User: The target is the chemotaxis protein CheE from Brevundimonas sp.

Target sequence: MSAVRKIYRTSPLAEKMAEPGGITVEEALTQAEAGLASHYDEAMATIRQRLSRLEYLAAEQRPETTAEVYAVAEKLLDLAGFFDTGPLHPAVSSLCDITDHMLHAGRWNWEAVTLHVTAMRLILEGGCRDDAASITLLQGLSRLTGHLRQERPAGA

Starting nanobody, numbered sequentially along the chain: QVKLQQSGGGLVQPGGSLRLSCAASESIASAYGLGWYRQAPGNQRELVATISQGGSTYYADSVKGRFTISRDNAKNTVYLQMNNLEPGDTAVYYCNLLLVGDDDLLKLYWGQGTQVTVSS

The two are predicted to dock like this:
Amino acid sequence: MSAVRKIYRTSPLAEKMAEPGGITVEEALTQAEAGLASHYDEAMATIRQRLSRLEYLAAEQRPETTAEVYAVAEKLLDLAGFFDTGPLHPAVSSLCDITDHMLHAGRWNWEAVTLHVTAMRLILEGGCRDDAASITLLQGLSRLTGHLRQERPAGA
Amino acid sequence: QVKLQQSGGGLVQPGGSLRLSCAASESIASAYGLGWYRQAPGNQRELVATISQGGSTYYADSVKGRFTISRDNAKNTVYLQMNNLEPGDTAVYYCNLLLVGDDDLLKLYWGQGTQVTVSS
């Protein structure tokens, strides 16, 4: 899809190669589908790499890396939102939302990050299925972020 | 608060076996996930194995086929059976679990760590 449009829009050579001696419409569709499947596999590999980076940062908990946590989460969200990753997408969205909030509020909570990345790993390795475990994890993340946004009362 | 007490570990020769245990002070039946991590000196902590509430397991490539994670809900314990140990498996091993606490918030609890040393 994107590869086909890029070829058409970006190169006079691509236009010439679509002429005599080129591929049939059926072959072009098959190649486009193969290219999309390859992009999905590359996206999943990148998702795993970025999750590993988030796990690394969550383990170190250095104050100077908080902006990097948000940046990596945002790049992960781009992939998780573009490809069908099931419950991984809302989990990553939750991490992006809460880390953005914590950066702007000036109050950072590493436990929230660790909880999100742990849930994301469980969802990912569970095959990104919309099963009861994933739904419960997402509900737990939602309650956590709601609590953090409202500031926990000191003597509740 | 859930407390995790680890046991097992120790010094073994290459090719040996160990079983790590991680006993929780409360029921693990409702835990959404349990995991084992390890950290060698000078390195970052890395994920070794997880087991979900639904029973799905994950293993890092470096331990696949040699390590087995399991859970015993009656004993509130998660295990890591480690076979054919190699010097590269030398690390402090940590268990964790993820559950909803008494305040209805998602909580992650860690064990204290257990040293595993595979002698050269």

Expert: All structures and binding changes here come from computer predictions, not measurements.

User: What happens with lysine in place of the binder's Tyr58?

Expert: Tyr58, in CDR2, rests against the target's Glu125. The mutant comes out far behind in the prediction, with no reliable binding pose. Lysine could in principle pair with glutamate, but that apparently cannot replace the broad surface of the ring.

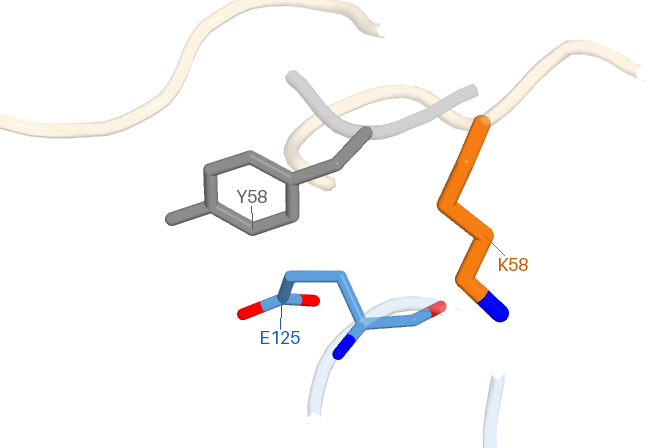
Lysine in place of Tyr58 near Glu125, with the old side chain gray, the new one orange and the target's residues blue. Throughout, dashed lines are the polar contacts of just the one model drawn; some don't hold up in repeat predictions, and the text doesn't count them.

User: What about arginine in place of Leu108?

Expert: This CDR3 leucine packs against the target's Thr118. The substitution is expected to reduce affinity sharply, and the complex has no dependable pose. A long, charged side chain probably fits poorly where a compact, nonpolar one meets the helix.

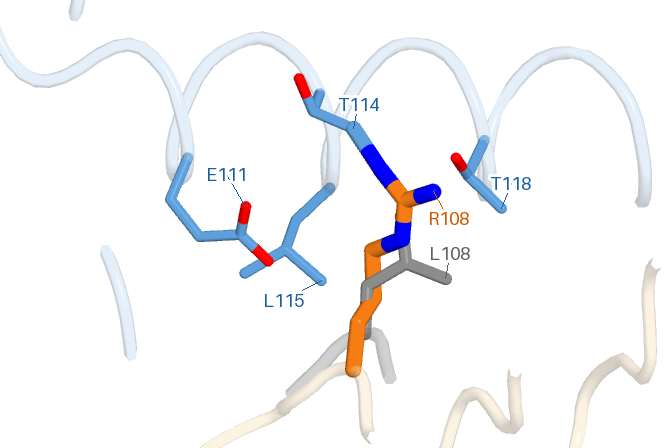
Arginine in place of Leu108, with the target's Glu111, Thr114, Leu115 and Thr118.

User: And alanine in place of Leu98, with phenylalanine in place of Leu106?

Expert: Both are in CDR3, where Leu98 touches the target's Leu137, and Leu106 its Gly140 and Leu141. The pair lands far behind in the prediction, without a convincing pose. Alanine may leave a gap and phenylalanine may crowd the helix, but their effects cannot be separated.

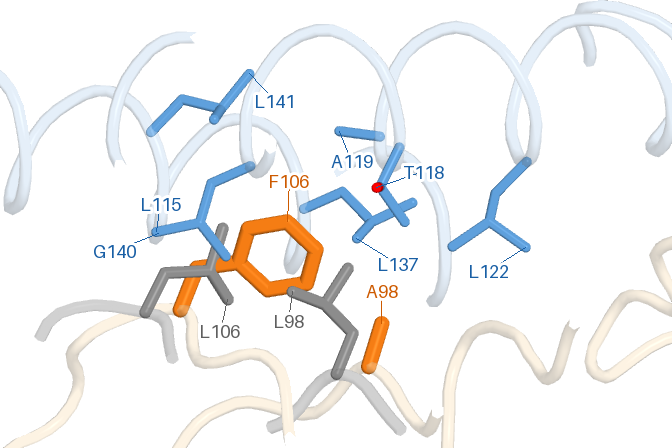
Alanine in place of Leu98 and phenylalanine in place of Leu106, with target residues including Leu137, Gly140 and Leu141.

User: How about threonine in place of Ser56 and glutamate in place of Tyr58?

Expert: Ser56, in CDR2, has no consistent target contact, while Tyr58 lies on the target's Glu125. A large drop in affinity is expected, and the pose is uncertain. Losing the ring and bringing two negative charges together could explain it, though threonine may contribute.

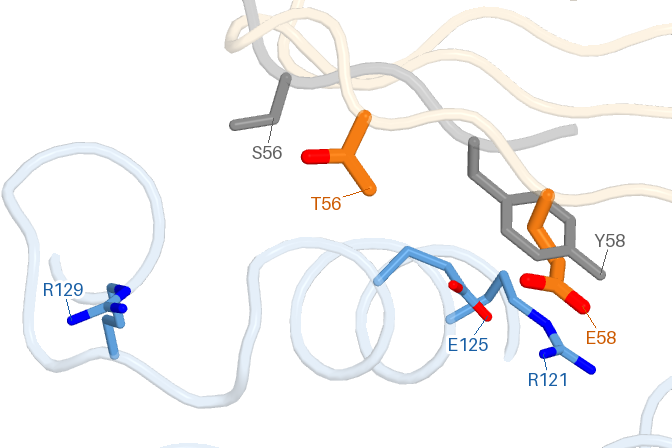
Threonine in place of Ser56 and glutamate in place of Tyr58, with the target's Arg121, Glu125 and Arg129.

User: What does isoleucine in place of Leu98 do alongside arginine in place of Leu108?

Expert: These leucines contact the target's Leu137 and Thr118, respectively. The mutant trails far behind the parent in the prediction and has no trustworthy pose. The arginine did the same alone, so this says little about isoleucine.

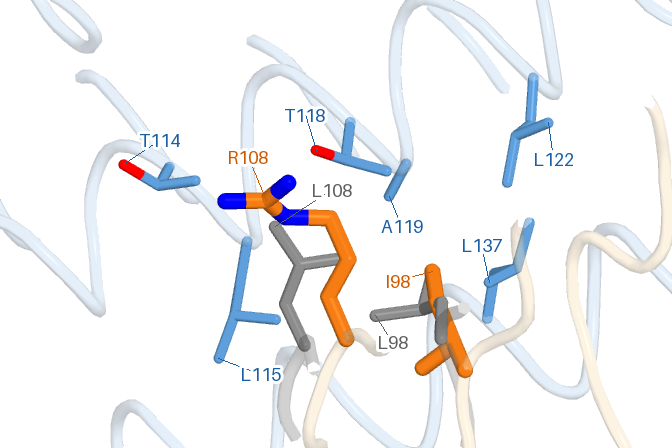
Isoleucine in place of Leu98 and arginine in place of Leu108, with target residues including Leu115, Thr118 and Leu137.

User: What about leucine in place of Val100?

Expert: Val100, in CDR3, makes no lasting contact with the target. This mutant comes out far ahead in the prediction and becomes the parent. Leucine makes no lasting contact either. In the binder's framework, Gln44 picks up the target's Ala59, while Leu47 loses its Arg121. These contacts do not explain the gain, which may reflect a change in loop shape.

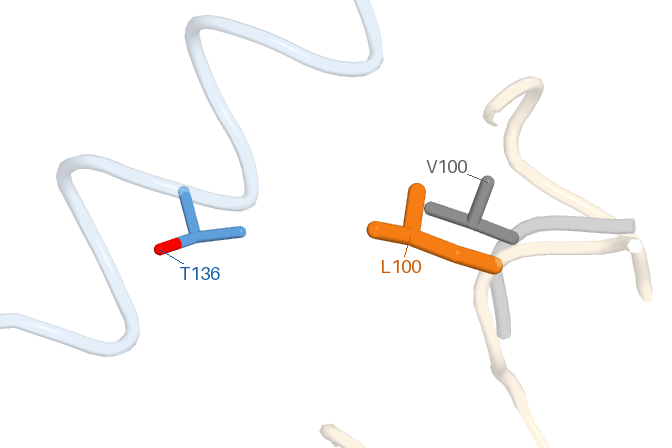
Leucine in place of Val100, with the target's Thr136.

User: On that parent, how does arginine in place of Tyr58 fare?

Expert: The tyrosine now lies against both Arg121 and Glu125 of the target. Affinity is expected to fall steeply, and no clear pose emerges. Every charged replacement here has fallen behind, whatever its sign, which suggests that the neutral aromatic ring matters.

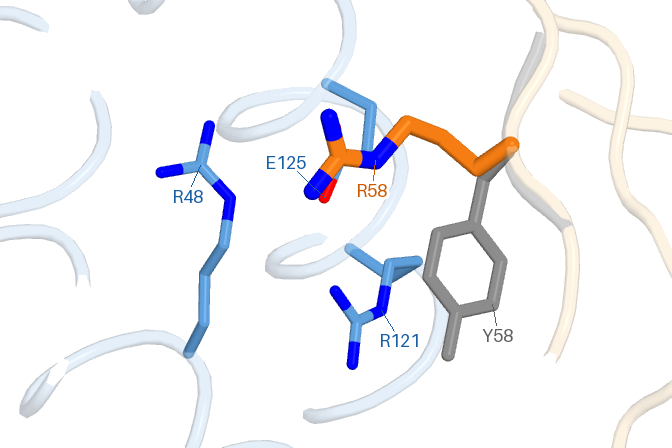
Arginine in place of Tyr58, laid onto the parent's pose, with the target's Arg48, Arg121 and Glu125.

User: And phenylalanine in place of Leu105, with glutamine in place of Leu108?

Expert: In this parent's CDR3, Leu105 touches the target's Arg143 and His147, and Leu108 its Thr114 and Leu115. The prediction puts the mutant far behind. Phenylalanine keeps both contacts and adds the target's Leu144, but glutamine retains only Leu115, and the binder's Gln44 loses Ala59. A polar residue at 108 may be the cost, as the arginine result hints, though neither substitution is isolated.

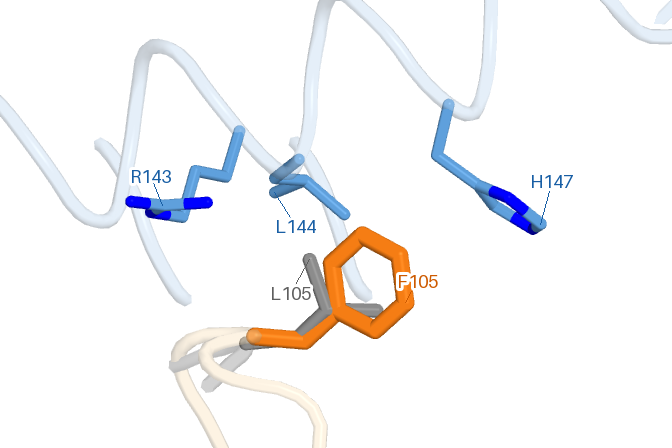
Phenylalanine in place of Leu105, with the target's Arg143, Leu144 and His147.

User: What about glutamine in place of Leu105 alone?

Expert: That replaces the leucine lying on the target's Arg143 and His147, and it is expected to reduce affinity greatly. Glutamine only grazes those two and Leu144, while the binder's Leu108 and Gln44 lose the target's Leu115 and Ala59. A nonpolar side chain here probably helps seat the loop.

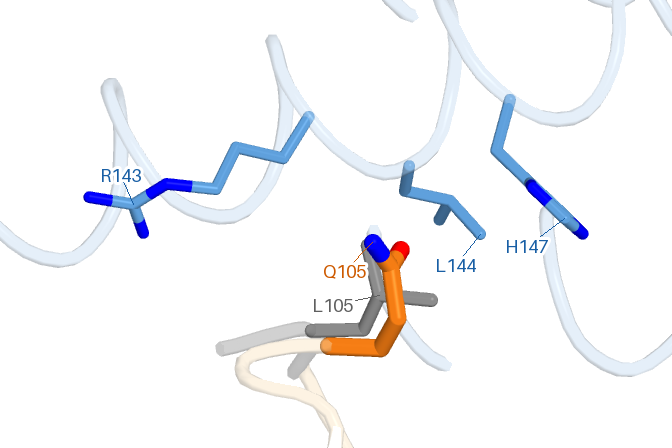
Glutamine in place of Leu105, with the target's Arg143, Leu144 and His147.

User: And glutamate in place of Leu105?

Expert: The same packing on the target's Arg143 and His147 is at stake. This mutant also comes out far behind in the prediction. Glutamate hardly reaches either residue, despite a charge that could complement arginine. The binder's Leu47, Leu100 and Asp104 gain contacts with the target's Arg121, Thr136 and Arg143, respectively, but these apparently cannot offset the lost hydrophobic packing.

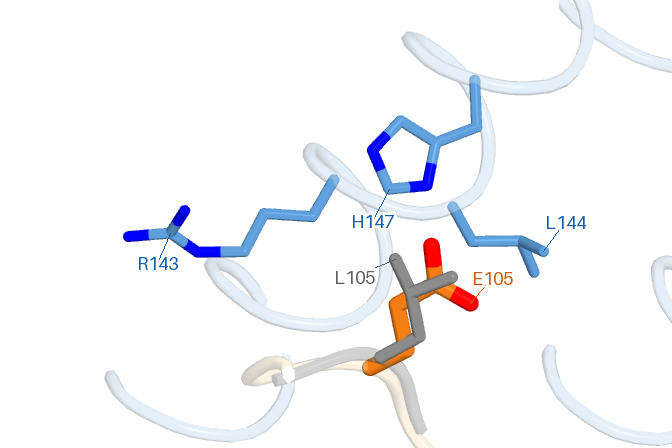
Glutamate in place of Leu105, with the target's Arg143, Leu144 and His147.

User: What happens with glutamate in place of Ile51 and histidine in place of Leu106?

Expert: Ile51, in CDR2, has no regular target contact, whereas Leu106 now nestles among the target's Leu115, Leu137, Gly140 and Leu141. The pair is expected to reduce affinity. Glutamate brushes the target's Leu122, and histidine lies on Thr136 and Gly140, away from the three leucines. The binder's Leu47 regains Arg121, but its Tyr32 loses Leu137 and its Gln44 loses Ala59. Leaving the leucine patch is a plausible cause, although glutamate could also disturb the binder's fold.

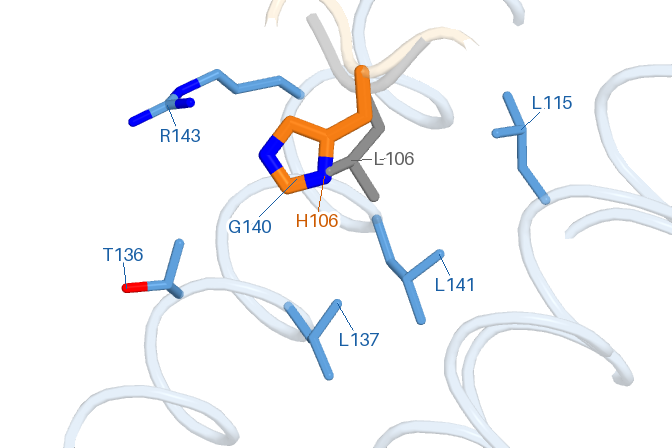
Histidine in place of Leu106, with target residues including Leu115, Thr136, Leu137, Gly140 and Leu141.

User: How about leucine in place of Tyr32 and asparagine in place of Ser56?

Expert: Tyr32, in CDR1, packs against the target's Thr136 and Leu137, while Ser56 now skims its Glu125, Gly126 and Arg129. The mutant comes out ahead in the prediction, and both substitutions carry forward. Leucine keeps the tyrosine's contacts, asparagine settles on Gly126, and the binder's Leu47 meets Arg121. A snugger fit at either position could be responsible.

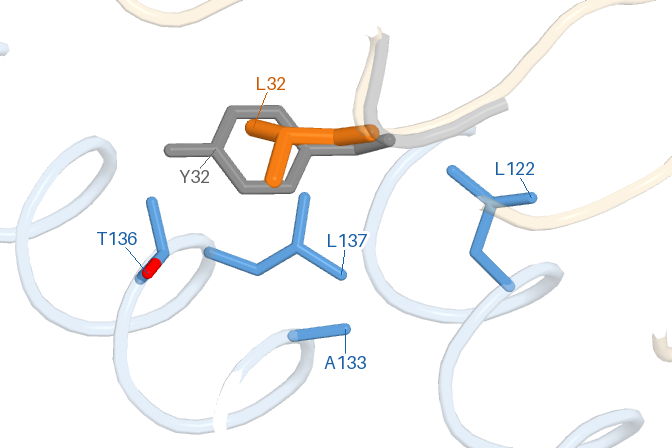
Leucine in place of Tyr32, with the target's Leu122, Ala133, Thr136 and Leu137.

User: And phenylalanine in place of Gly33, with valine in place of Leu100?

Expert: Gly33, in CDR1, scarcely touches the target's Leu122, and Leu100 rests on its Thr136 in this parent. Together the substitutions are expected to enhance affinity, making this the new parent. Phenylalanine spans the target's Leu122, Ala133 and Leu137, while valine just brushes Arg143. The binder's Gln44 gains a hydrogen bond to the target's Ser52 backbone, and its Thr50 reaches Leu122. The binder's Leu32, Gln44 and Asn56 lose Leu137, Glu60 and Gly126, respectively. The ring probably fills a hydrophobic space that glycine left open, though the return to valine may also matter.

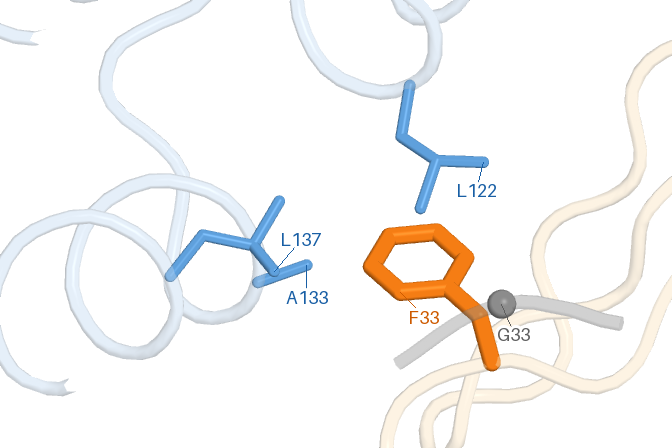
Phenylalanine in place of Gly33, with the target's Leu122, Ala133 and Leu137.

User: What about threonine in place of Phe33?

Expert: Phe33 covers the target's Leu122, Ala133 and Leu137. In the prediction, this mutant falls behind the parent. Threonine reaches only Leu122, supporting the idea that a large nonpolar side chain suits this patch.

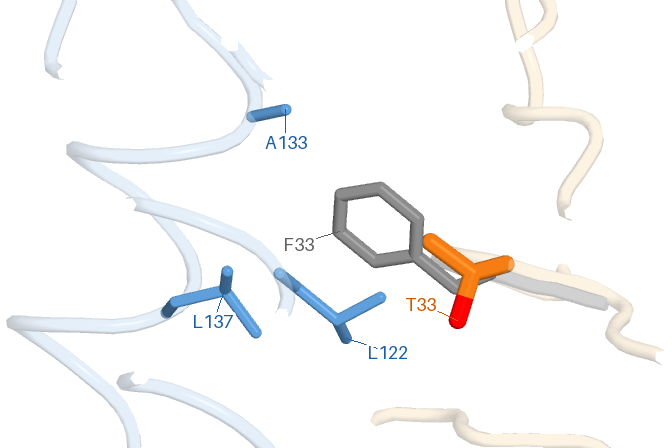
Threonine in place of Phe33, with the target's Leu122, Ala133 and Leu137.

User: And tyrosine in place of Leu106?

Expert: Here Leu106 contacts the target's Leu115, Gly140 and Leu141. A large reduction in affinity is expected. Tyrosine hydrogen-bonds to the target's Thr136 backbone and lies on Thr136 and Gly140, leaving both leucines. Phenylalanine and histidine also appeared in mutants that fell behind, so the site may be too tight for a ring.

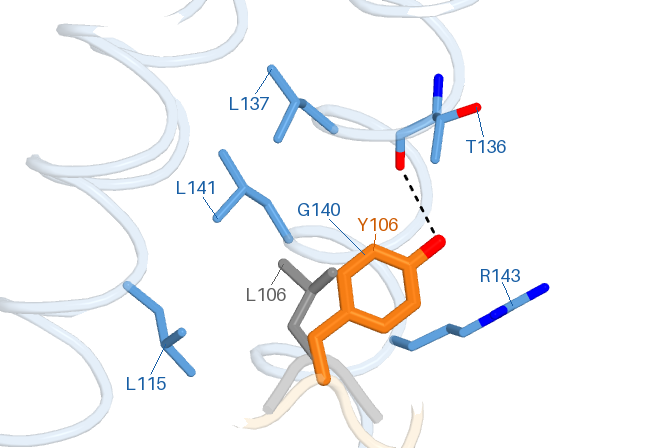
Tyrosine in place of Leu106, with target residues including Leu115, Thr136, Gly140 and Leu141.

User: Which design is best overall?

Expert: The current parent, which carries Leu32, Phe33 and Asn56, with position 100 back to valine. It comes out far ahead of the start in the prediction, with a confidently modelled interface.

Final sequence: QVKLQQSGGGLVQPGGSLRLSCAASESIASALFLGWYRQAPGNQRELVATISQGGNTYYADSVKGRFTISRDNAKNTVYLQMNNLEPGDTAVYYCNLLLVGDDDLLKLYWGQGTQVTVSS

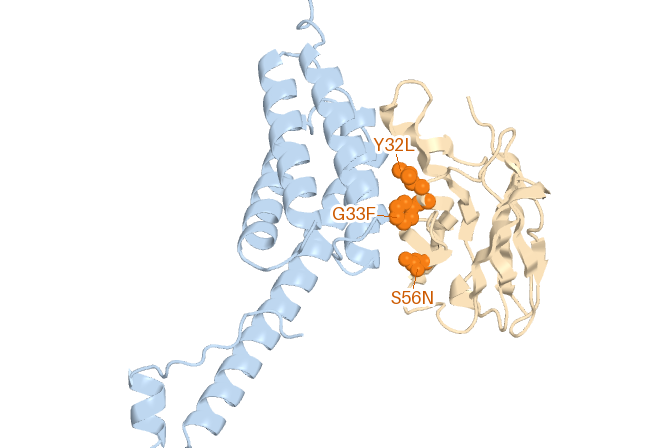
The final complex, with the target pale blue, the binder pale orange and the side chains that differ from the start as orange spheres.

User: What does this target want from a binder?

Expert: The predictions favor nonpolar packing on its helices. In CDR3, that means leucine at 105 against the target's Arg143 and His147, at 106 against Leu115, Gly140 and Leu141, and at 108 against Thr118. In CDR1, they favor phenylalanine at 33 across the target's Leu122, Ala133 and Leu137, beside Leu32 on Thr136.

The binder's Tyr58 is worth keeping, as it both packs on and hydrogen-bonds to the target's Glu125 in the final model. The binder's Gln44 and the backbone of its Asp104 add hydrogen bonds to the target's Ser52 backbone and Arg143, while its Leu47 and Thr50 add packing.

The predictions disfavor charged residues at 58, polar or charged ones at 105 and 108, rings at 106, and shrinking Phe33 to threonine. Trading a well-packed side chain for a possible charge pair or hydrogen bond is not expected to pay on this surface.